The target is a bacterial DUF5615 domain-containing protein, with this sequence: MKILLDECTPHILKQRLPGFQITTVQELGWTGIKNGELLARAEKQFDVFITTDKNLRYQQNLSGRKLAIIELPTNEVPIVASLAPAIQDALATINAGDFVEIPLP

The starting antibody Fv, its heavy (H:) and light (L:) chains each numbered sequentially, is: VH: EVQLVQSGAEVKKPGASVKVSCKASGYTSTSPLMHWVRQAPGQGLEWIGGIILNSGRTFYRRKFQGRVTMTADTSTSTVYMELSSLRSEDTAVYYCARGTKFRGKTLDYWGQGTLVTVSS VL: DVQVTQSPSSLSASVGDRVTITCRSSQSLASPYGVNNLSWYLHKPGKAPQLLIYEASDRASGVPDRFSGSGSGTDFTLTISSLQPEDFATYYCQQYRRFPLTFGQGTKVEIK

Structure prediction before any mutation:
Amino acid sequence: MKILLDECTPHILKQRLPGFQITTVQELGWTGIKNGELLARAEKQFDVFITTDKNLRYQQNLSGRKLAIIELPTNEVPIVASLAPAIQDALATINAGDFVEIPLP
Amino acid sequence: EVQLVQSGAEVKKPGASVKVSCKASGYTSTSPLMHWVRQAPGQGLEWIGGIILNSGRTFYRRKFQGRVTMTADTSTSTVYMELSSLRSEDTAVYYCARGTKFRGKTLDYWGQGTLVTVSS
Amino acid sequence: DVQVTQSPSSLSASVGDRVTITCRSSQSLASPYGVNNLSWYLHKPGKAPQLLIYEASDRASGVPDRFSGSGSGTDFTLTISSLQPEDFATYYCQQYRRFPLTFGQGTKVEIK
């Protein structure tokens, strides 16, 4: 399972999700790319996209994509760190084309 | 490549409990979600529940809630299913199964099955 | 809970026949992006079940081309284009859109 972290998604998840193959948008040099092109690139190389952008599903046509999306409720590092178990459970049950919202604790 | 090896057949009396084990070996790219499915004689496949190995979070079909307990030992890559208050209707072959990392809810890999017989 | 119902419950067919089995779901199995969370299994007595089809239409590794899946939303079909003697088995659909995971009641395919 190849996971891509969106630009604003806290990188603490690399540490808190051991055993997962996690790449950041920054590591790929994809910072500043608009959402439509970002998702098209992510679709080719990744299975899961983790984002804090709450408007993504309303702004983008996601029909027909197999890239799964996990939406975090915030970009605040301490809260996202505390959500690691919920994110890990979501990753364990997620399938192609899923959209999963992680609630605030 | 991926093997799921279950414990041997069991014969139990009504009211007893049974604990079936499922040990995974040889895997590199499998889901952490382990499922349990049974088939009673002359019946179809019935999903009992599942467990996420790392977190221990469980999902039970309502019919089994209160009688089933699933546990995991990640150090030995082994999952257990315990079914209590057994009745004759619980006579079945019990399977463990798991999917791939990206399809944890499909059942790509199956254990050999464990026959549990409940009789007086 | 999501219910899935198969039709027919059983059928008899000859080697070489085209066999069609349907699966209907009480709720849509499509993800928000249109990926259908339905799988098909083959089960022979004394053996573990075998995954045939996932995502409604994708064949699992090693599954012969004569097996195909189609459908979307609530209505799905497994087709065996030319029945072979080894295809004598019971076939199950399974939805995996929502927990609890549920199987259809099965379709027993008997060779005449």
């Amino acid at each position: 399972m190849k996971i891509l972290l969106d630009e604003c998604t806290p990188h603490i998840l690399k540490q808190r999700l051991p055993g997962f193959q996690i790449t950041t948008v920054q590591e790929l040099g994809w910072t500043g790319i608009k959402n439509g092109e970002l998702l098209a690139r992510a679709e080719k190389q990744f299975d899961v996209f983790i984002t804090t952008d709450k408007n993504l599903r309303y702004q983008q046509n996601l029909s027909g994509r197999k890239l799964a999306i996990i939406e975090l409720p915030t970009n605040e590092v301490p809260i996202v760190a505390s959500l690691a178990p919920a994110i890990q459970d979501a990753l364990a049950t997620i399938n192609a084309g899923d959209f999963v919202e992680i609630p605030l604790p | 490549e991926v093997q799921l090896v279950q414990s041997g057949a069991e014969v139990k009396k009504p009211g007893a409990s049974v604990k079936v084990s499922c040990k995974a070996s040889g895997y590199t790219s499998t889901s952490p979600l382990m499922h349990w499915v049974r088939q009673a004689p002359g019946q179809g496949l019935e999903w009992i529940g599942g467990i996420i190995l790392n977190s221990g979070r469980t999902f039970y079909r309502r019919k089994f809630q209160g009688r089933v307990t699933m546990t995991a030992d990640t150090s030995t890559s082994t999952v257990y299913m315990e079914l209590s208050s057994l009745r004759s209707e619980d006579t079945a072959v019990y399977y463990c199964a798991r999917g791939t990392k990206f399809r944890g809810k499909t059942l790509d890999y199956w254990g050999q099955g464990t026959l549990v017989t409940v009789s007086s | 809970d999501v219910q899935v119902t198969q039709s027919p419950s059983s059928l008899s067919a000859s080697v070489g026949d085209r066999v069609t089995i349907t699966c209907r779901s009480s709720q849509s199995l499509a993800s928000p992006y249109g990926v259908n969370n339905l799988s098909w299994y083959l089960h022979k007595p004394g053996k573990a079940p075998q995954l045939l089809i996932y995502e409604a239409s994708d064949r699992a590794s090693g599954v012969p081309d004569r097996f195909s899946g189609s459908g979307s939303g609530t209505d799905f079909t497994l087709t065996i284009s030319s029945l072979q003697p080894e295809d004598f088995a019971t076939y199950y659909c399974q939805q995996y859109r929502r927990f609890p995971l549920t199987f259809g009641q099965g379709t027993k395919v008997e060779i005449k």

The structures and binding effects described here may be plausible, but all are computed rather than measured.

Will L:p.Val35Tyr let the binder engage the target more strongly? No, less strongly, according to the prediction. In the starting design, L:Val35 of CDR-L1 rests against target Ala96 and Gly97. The tyrosine design cannot be placed with confidence, so its contacts are unknown. These small loop residues allow a close approach, which probably leaves too little room for an aromatic ring. The starting design remains the current lead.

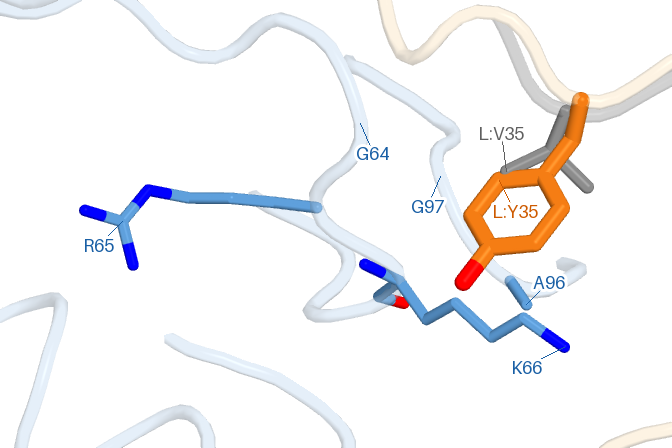
L:p.Val35Tyr is laid onto the earlier pose, with the old side chain gray, the new one orange, and target Gly64, Arg65, Lys66, Ala96 and Gly97 blue. Only one of the repeated predictions is pictured each time, with dashes for its possible hydrogen bonds; the text follows the consensus of the predictions, so the two can differ.

Does H:p.Ser55Asp improve predicted binding to the target? No, it is roughly neutral. H:Ser55 in CDR-H2 hydrogen-bonds to target Asp89, whereas aspartate finds no steady partner. Elsewhere, H:Ile52 leaves Asp89, and L:Ser31 and L:Tyr33 lose hydrogen bonds to the target backbone. New packing of H:Phe59 on target Asp89 and L:Pro32 on target Arg57 may compensate. Serine stays.

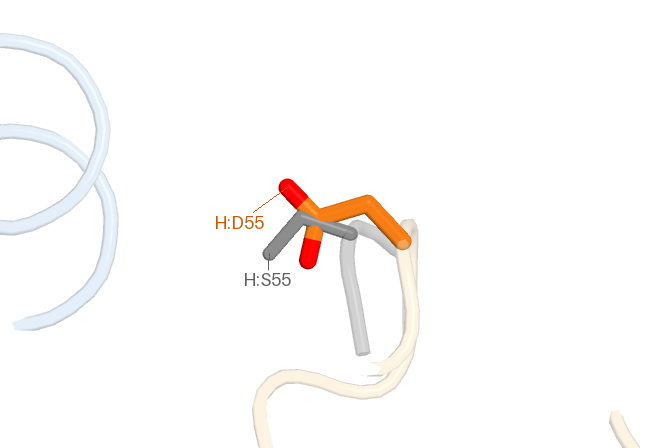
H:p.Ser55Asp is shown with the old binder laid onto the new pose and no target residue near enough to draw.

Say we engineer L:p.Phe99Asn into the binder. Gain, loss, or no real change in binding? A large predicted loss. L:Phe99 in CDR-L3 lies against target Thr93, and no reliable arrangement emerges with asparagine. A small polar amide presumably cannot replace the broad nonpolar face that the ring offers to threonine, and the substitution is dropped.

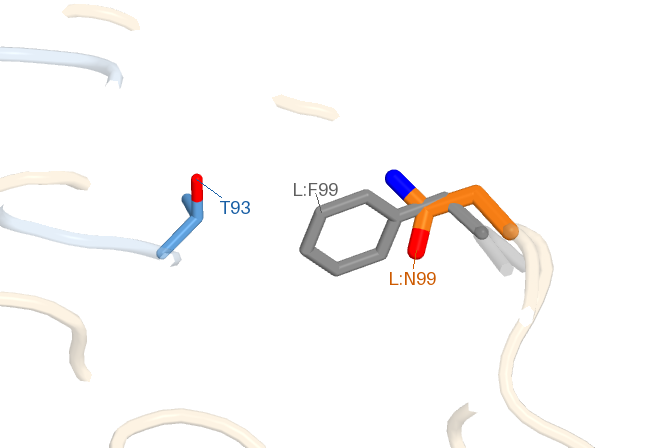
L:p.Phe99Asn is laid onto the earlier pose beside target Thr93.

Which better describes the H:p.Lys105Phe design: a stronger binder than the current lead, or a weaker one? A weaker one, as modelled. H:Lys105 in CDR-H3 hydrogen-bonds to the backbone of target Thr93, lies along Asn95 and forms a salt bridge with Asp98. Where phenylalanine would sit is uncertain, but its side chain has neither a charge nor a hydrogen-bond donor, which likely explains the loss. Lysine is retained.

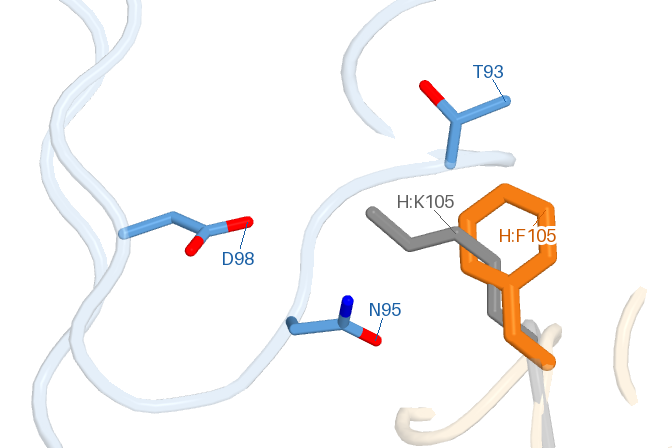
H:p.Lys105Phe is shown with target Thr93, Asn95 and Asp98.

Where does the L:p.Val35Met design land relative to the current lead? Below it in predicted binding. Valine's fit against target Ala96 and Gly97 gives way to a complex too uncertain to interpret. Methionine is also nonpolar, so hydrophobicity alone seems insufficient. Together with the tyrosine result, this suggests a site suited to a short, compact side chain.

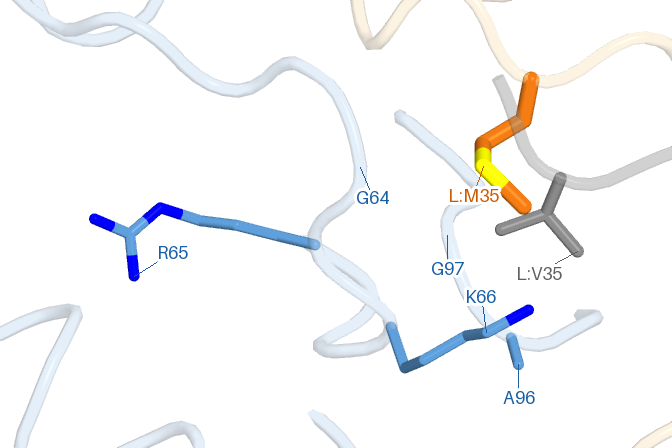
L:p.Val35Met is shown with target Gly64, Arg65, Lys66, Ala96 and Gly97.

Does L:p.Phe99Thr reduce the binder's affinity for the target? Yes, computed affinity seems to decrease. The ring that covers target Thr93 is gone, and the new design has no dependable placement. Threonine costs less than asparagine does here, perhaps because its methyl group preserves some nonpolar character, but neither small residue stands in for phenylalanine.

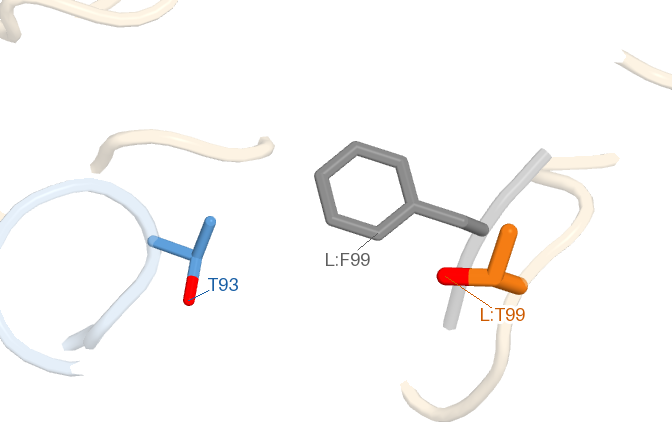
L:p.Phe99Thr is shown beside target Thr93.

Will H:p.Lys101Phe let the binder engage the target more strongly? No, about as strongly, by prediction. H:Lys101 in CDR-H3 only grazes target Met1, while phenylalanine settles against it. An aromatic ring is a reasonable partner for methionine, yet the added contact brings no evident benefit and the substitution is not kept.

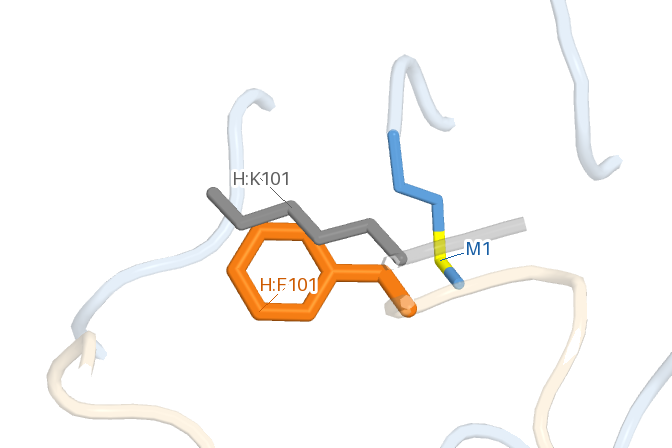
H:p.Lys101Phe is shown beside target Met1.

Does L:p.Tyr33Glu improve binding to the target? No, the predicted effect is roughly neutral. L:Tyr33 in CDR-L1 nestles among target Leu62, Ile69, Gly97 and Phe99, and its backbone hydrogen-bonds to that of Gly64. Glutamate keeps only the packing with Leu62 and Gly97. A charge beside this largely nonpolar patch might be expected to hurt, and the contacts do not explain why it is tolerated. The current lead is unchanged.

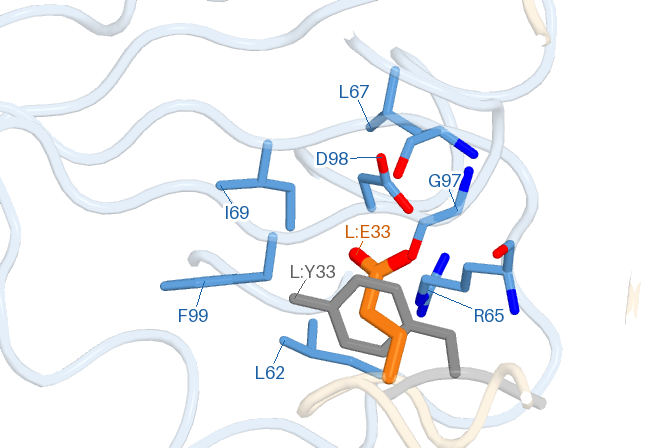
L:p.Tyr33Glu is shown among target residues including Leu62, Ile69, Gly97 and Phe99.

Say we introduce H:p.Pro32Trp. Gain, loss, or no real change in binding? No real change is predicted. H:Pro32 in CDR-H1 sits against target Ala92, which the much larger tryptophan merely brushes. The extra bulk does not become extra interface, and the original contact appears to matter little. Proline stays.

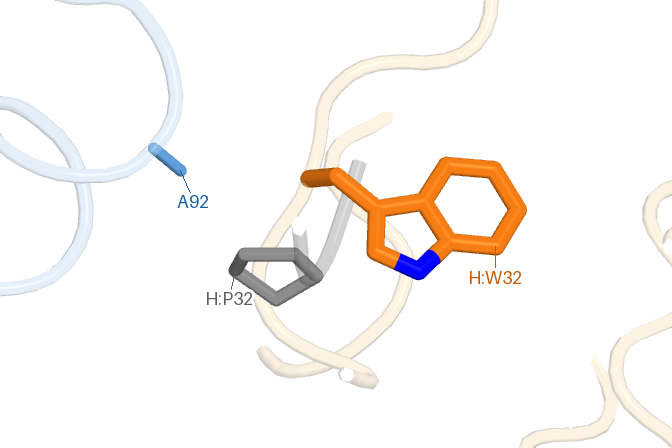
H:p.Pro32Trp is shown beside target Ala92.

Is the H:p.Asn54Asp design a stronger binder than the current lead, or a weaker one? Neither; it is predicted to bind equivalently. Both residues at this CDR-H2 position make only glancing contact with target Gln88, so the new charge probably has little to act on. H:Thr30 gains packing against target Phe20 without a clear benefit, and the design is set aside.

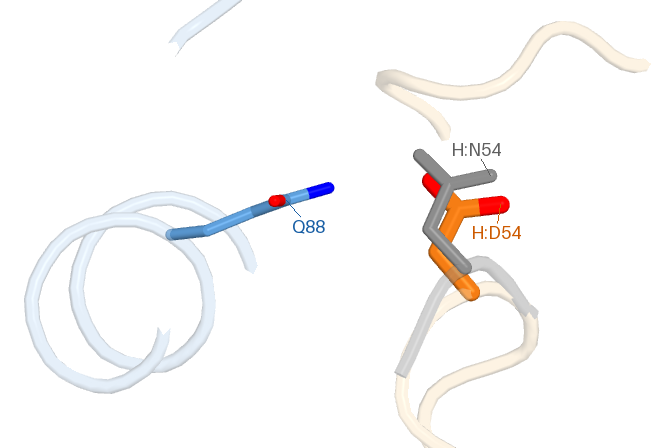
H:p.Asn54Asp is shown beside target Gln88.

Where does the H:p.Arg57Lys design land relative to the current lead? On par in computed binding. H:Arg57 in CDR-H2 scarcely reaches target Asp89, while lysine packs against it. Both put a positive charge near the acid, which may be why the exchange matters so little. Arginine is retained.

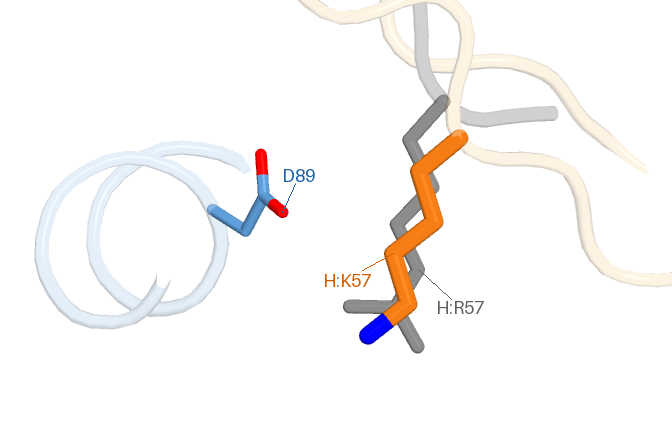
H:p.Arg57Lys is shown beside target Asp89.

Does H:p.Ser55Arg reduce the binder's affinity for the target? No, predicted affinity seems steady. Serine's hydrogen bond to target Asp89 becomes a salt bridge, and the longer side chain also lies against Pro85 and Gln88. However, L:Ser31 and L:Tyr33 lose their hydrogen bonds to the backbone of target Gly97 and Gly64, respectively. The local gain may be cancelled by these losses in CDR-L1, and the substitution is not adopted.

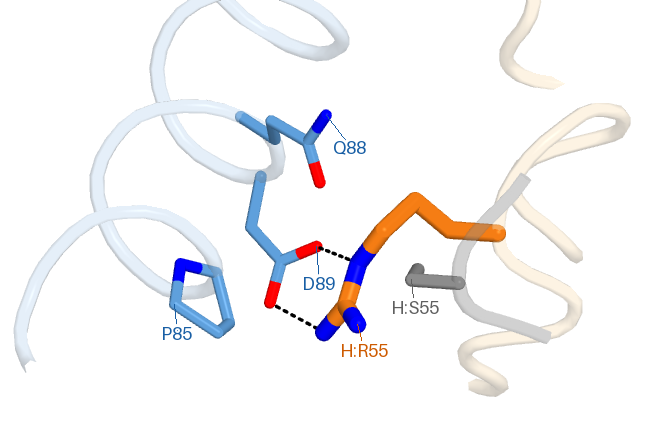
H:p.Ser55Arg is shown with target Pro85, Gln88 and Asp89.

Will L:p.Asn37Arg let the binder engage the target more strongly? No, it is expected to bind less strongly. L:Asn37 in CDR-L1 lightly touches target Ala96 and Asp98. Arginine could in principle pair with that aspartate, but no trustworthy bound arrangement results. A long, charged side chain may crowd this loop, so a residue with little contact need not have room to grow. Asparagine stays.

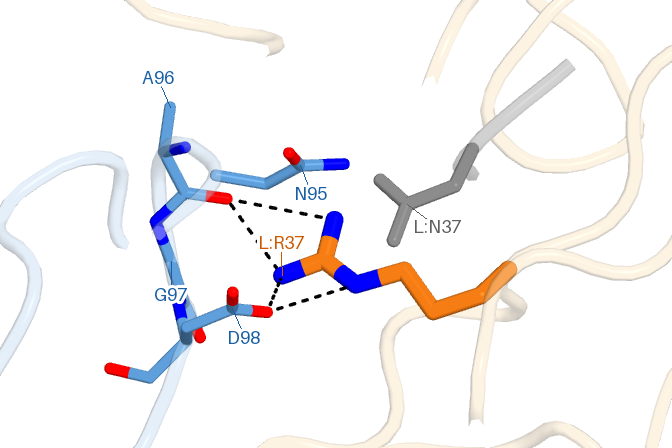
L:p.Asn37Arg is shown with target Asn95, Ala96, Gly97 and Asp98.

Does H:p.Lys105Tyr improve binding to the target? No, it makes predicted binding far worse. Lysine engages target Thr93, Asn95 and Asp98, whereas the tyrosine design cannot be positioned reliably. As with phenylalanine, a rigid, uncharged ring seems a poor replacement for a flexible cation at this polar site. The contacts do not reveal why tyrosine fares worse of the two.

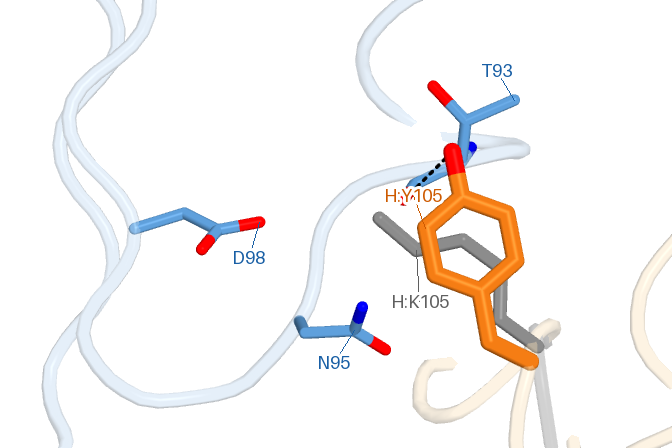
H:p.Lys105Tyr is shown with target Thr93, Asn95 and Asp98.

Say we build H:p.Arg57Gln into the binder. Gain, loss, or no real change? No real change in modelled binding. Glutamine, like arginine, only skims target Asp89. Since keeping the charge with lysine and removing it with glutamine are both neutral, this position probably contributes little. The starting design is still the current lead.

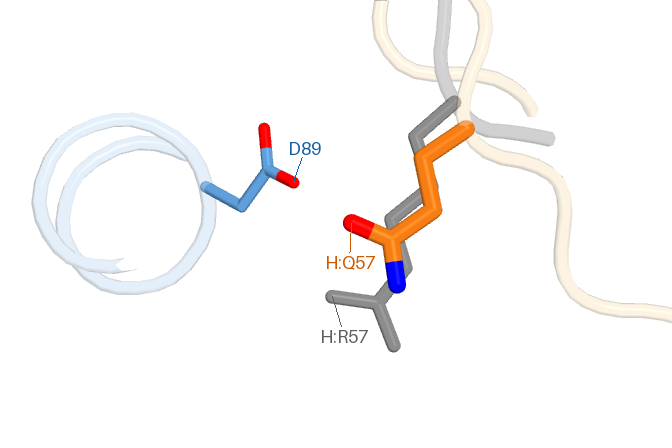
H:p.Arg57Gln is shown beside target Asp89.

Which better describes the L:p.Tyr33Phe design: a stronger binder than the current lead, or a weaker one? A stronger binder, by prediction. Phenylalanine retains tyrosine's packing with target Leu62, Ile69, Gly97 and Phe99, along with the backbone hydrogen bond to Gly64, so the contacts alone do not explain the gain. Possibly the ring now covers the nonpolar patch without the cost of taking a hydroxyl out of water, although the tolerance of glutamate argues against a strict penalty on polarity. This design becomes the current lead.

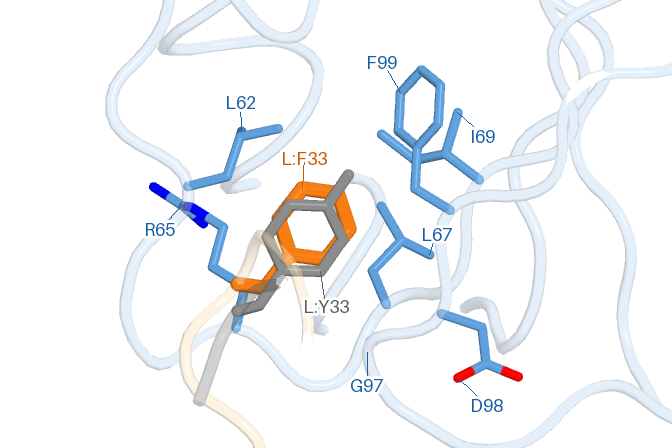
L:p.Tyr33Phe is shown among target residues including Leu62, Ile69, Gly97 and Phe99.

Where does a design adding H:p.Lys105Arg land relative to the current lead? Above it in predicted binding. In the lead carrying L:Phe33, lysine has packing and a backbone hydrogen bond with target Asn95, plus the salt bridge to Asp98. Arginine gives up that bridge, hydrogen-bonds instead to the Thr93 backbone, and lies against both Thr93 and Asn95.

Elsewhere, L:Asn37 gains packing and a hydrogen bond with target Asn95, and L:Phe33 gains a backbone hydrogen bond with target Gly97, while H:Arg57 loses a salt bridge to target Asp89 present in that lead. Unlike the aromatic replacements, arginine remains a flexible, positive hydrogen-bond donor, and its broader tip may help seat the target loop against both chains. The substitution is carried forward.

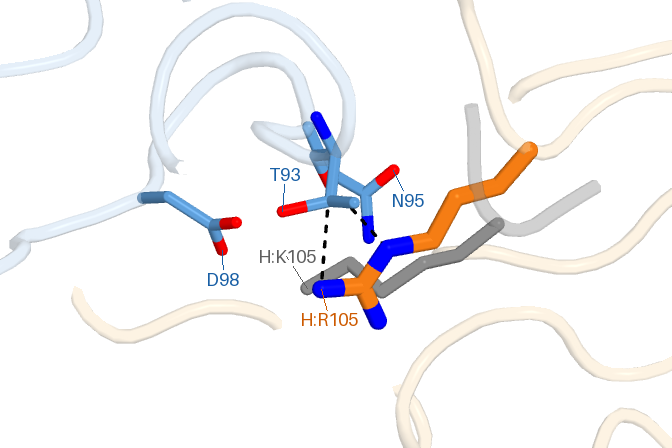
H:p.Lys105Arg is shown with target Thr93, Asn95 and Asp98.

Does adding H:p.Phe102Asp reduce the binder's affinity for the target? No, computed affinity seems to increase. In the current lead, H:Phe102 of CDR-H3 rests on target Met1. Aspartate preserves that contact and adds a hydrogen bond to the Met1 backbone, though it also comes close to the like charge of target Asp47. The polar bond at the start of the target chain plausibly outweighs the repulsion, and the substitution is kept.

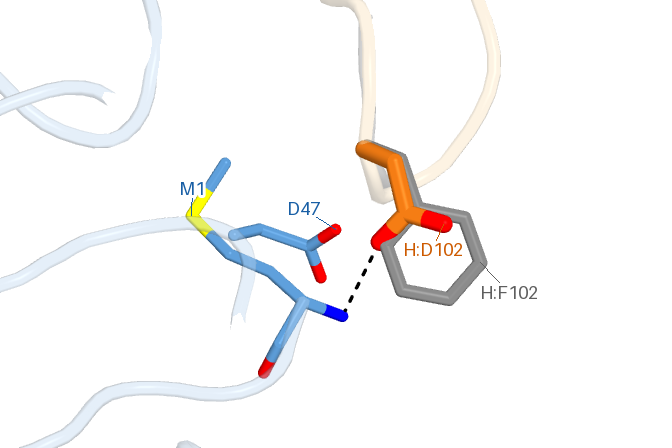
H:p.Phe102Asp is shown with target Met1 and Asp47.

The best design overall is L:p.Tyr33Phe + H:p.Lys105Arg + H:p.Phe102Asp. It is predicted to bind far better than the starting design, and its interface is modelled with confidence.

Its sequence is: VH: EVQLVQSGAEVKKPGASVKVSCKASGYTSTSPLMHWVRQAPGQGLEWIGGIILNSGRTFYRRKFQGRVTMTADTSTSTVYMELSSLRSEDTAVYYCARGTKDRGRTLDYWGQGTLVTVSS VL: DVQVTQSPSSLSASVGDRVTITCRSSQSLASPFGVNNLSWYLHKPGKAPQLLIYEASDRASGVPDRFSGSGSGTDFTLTISSLQPEDFATYYCQQYRRFPLTFGQGTKVEIK

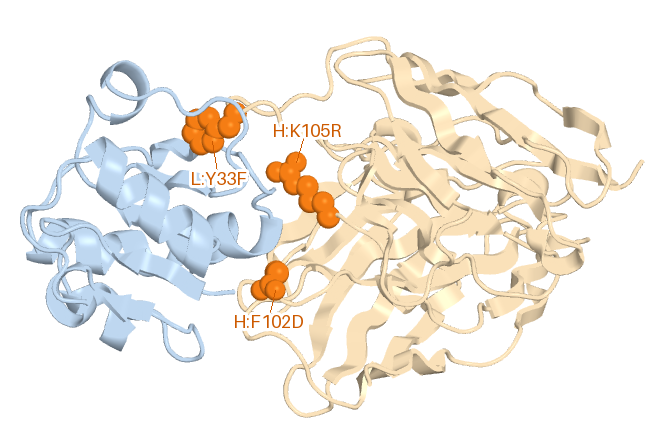
The whole final complex is shown with the target pale blue, the binder pale orange, and the side chains that differ from the start as orange spheres.

The predictions favor a binder that fits closely around the target stretch from Thr93 to Phe99. That means a flexible, positive hydrogen-bond donor at H:105, preferably arginine, against target Thr93 and Asn95, and an aromatic ring at L:99 over Thr93. It also means compact residues nearby, with L:Val35 against target Ala96 and Gly97 and L:Asn37 bonding to Asn95. Phenylalanine is preferred at L:33 for the nonpolar patch of target Leu62, Ile69 and Phe99, and aspartate at H:102 for the backbone of target Met1. Salt bridges from L:Glu55 and L:Asp58 to target Lys66, and from L:Arg97 to target Asp98, appear in both the starting and final designs, though no substitution tests them.

The predictions disfavor aromatic rings at H:105, longer side chains at L:35 or L:37, and small polar residues at L:99. The substitutions tried at H:32, H:54, H:55 and H:57, facing the target helix around Asp89 and Ala92, make little difference, as does a ring at H:101. An added contact is therefore not enough in itself, and the favored side chains appear to be those that suit their own site while preserving the fit of the neighboring loops.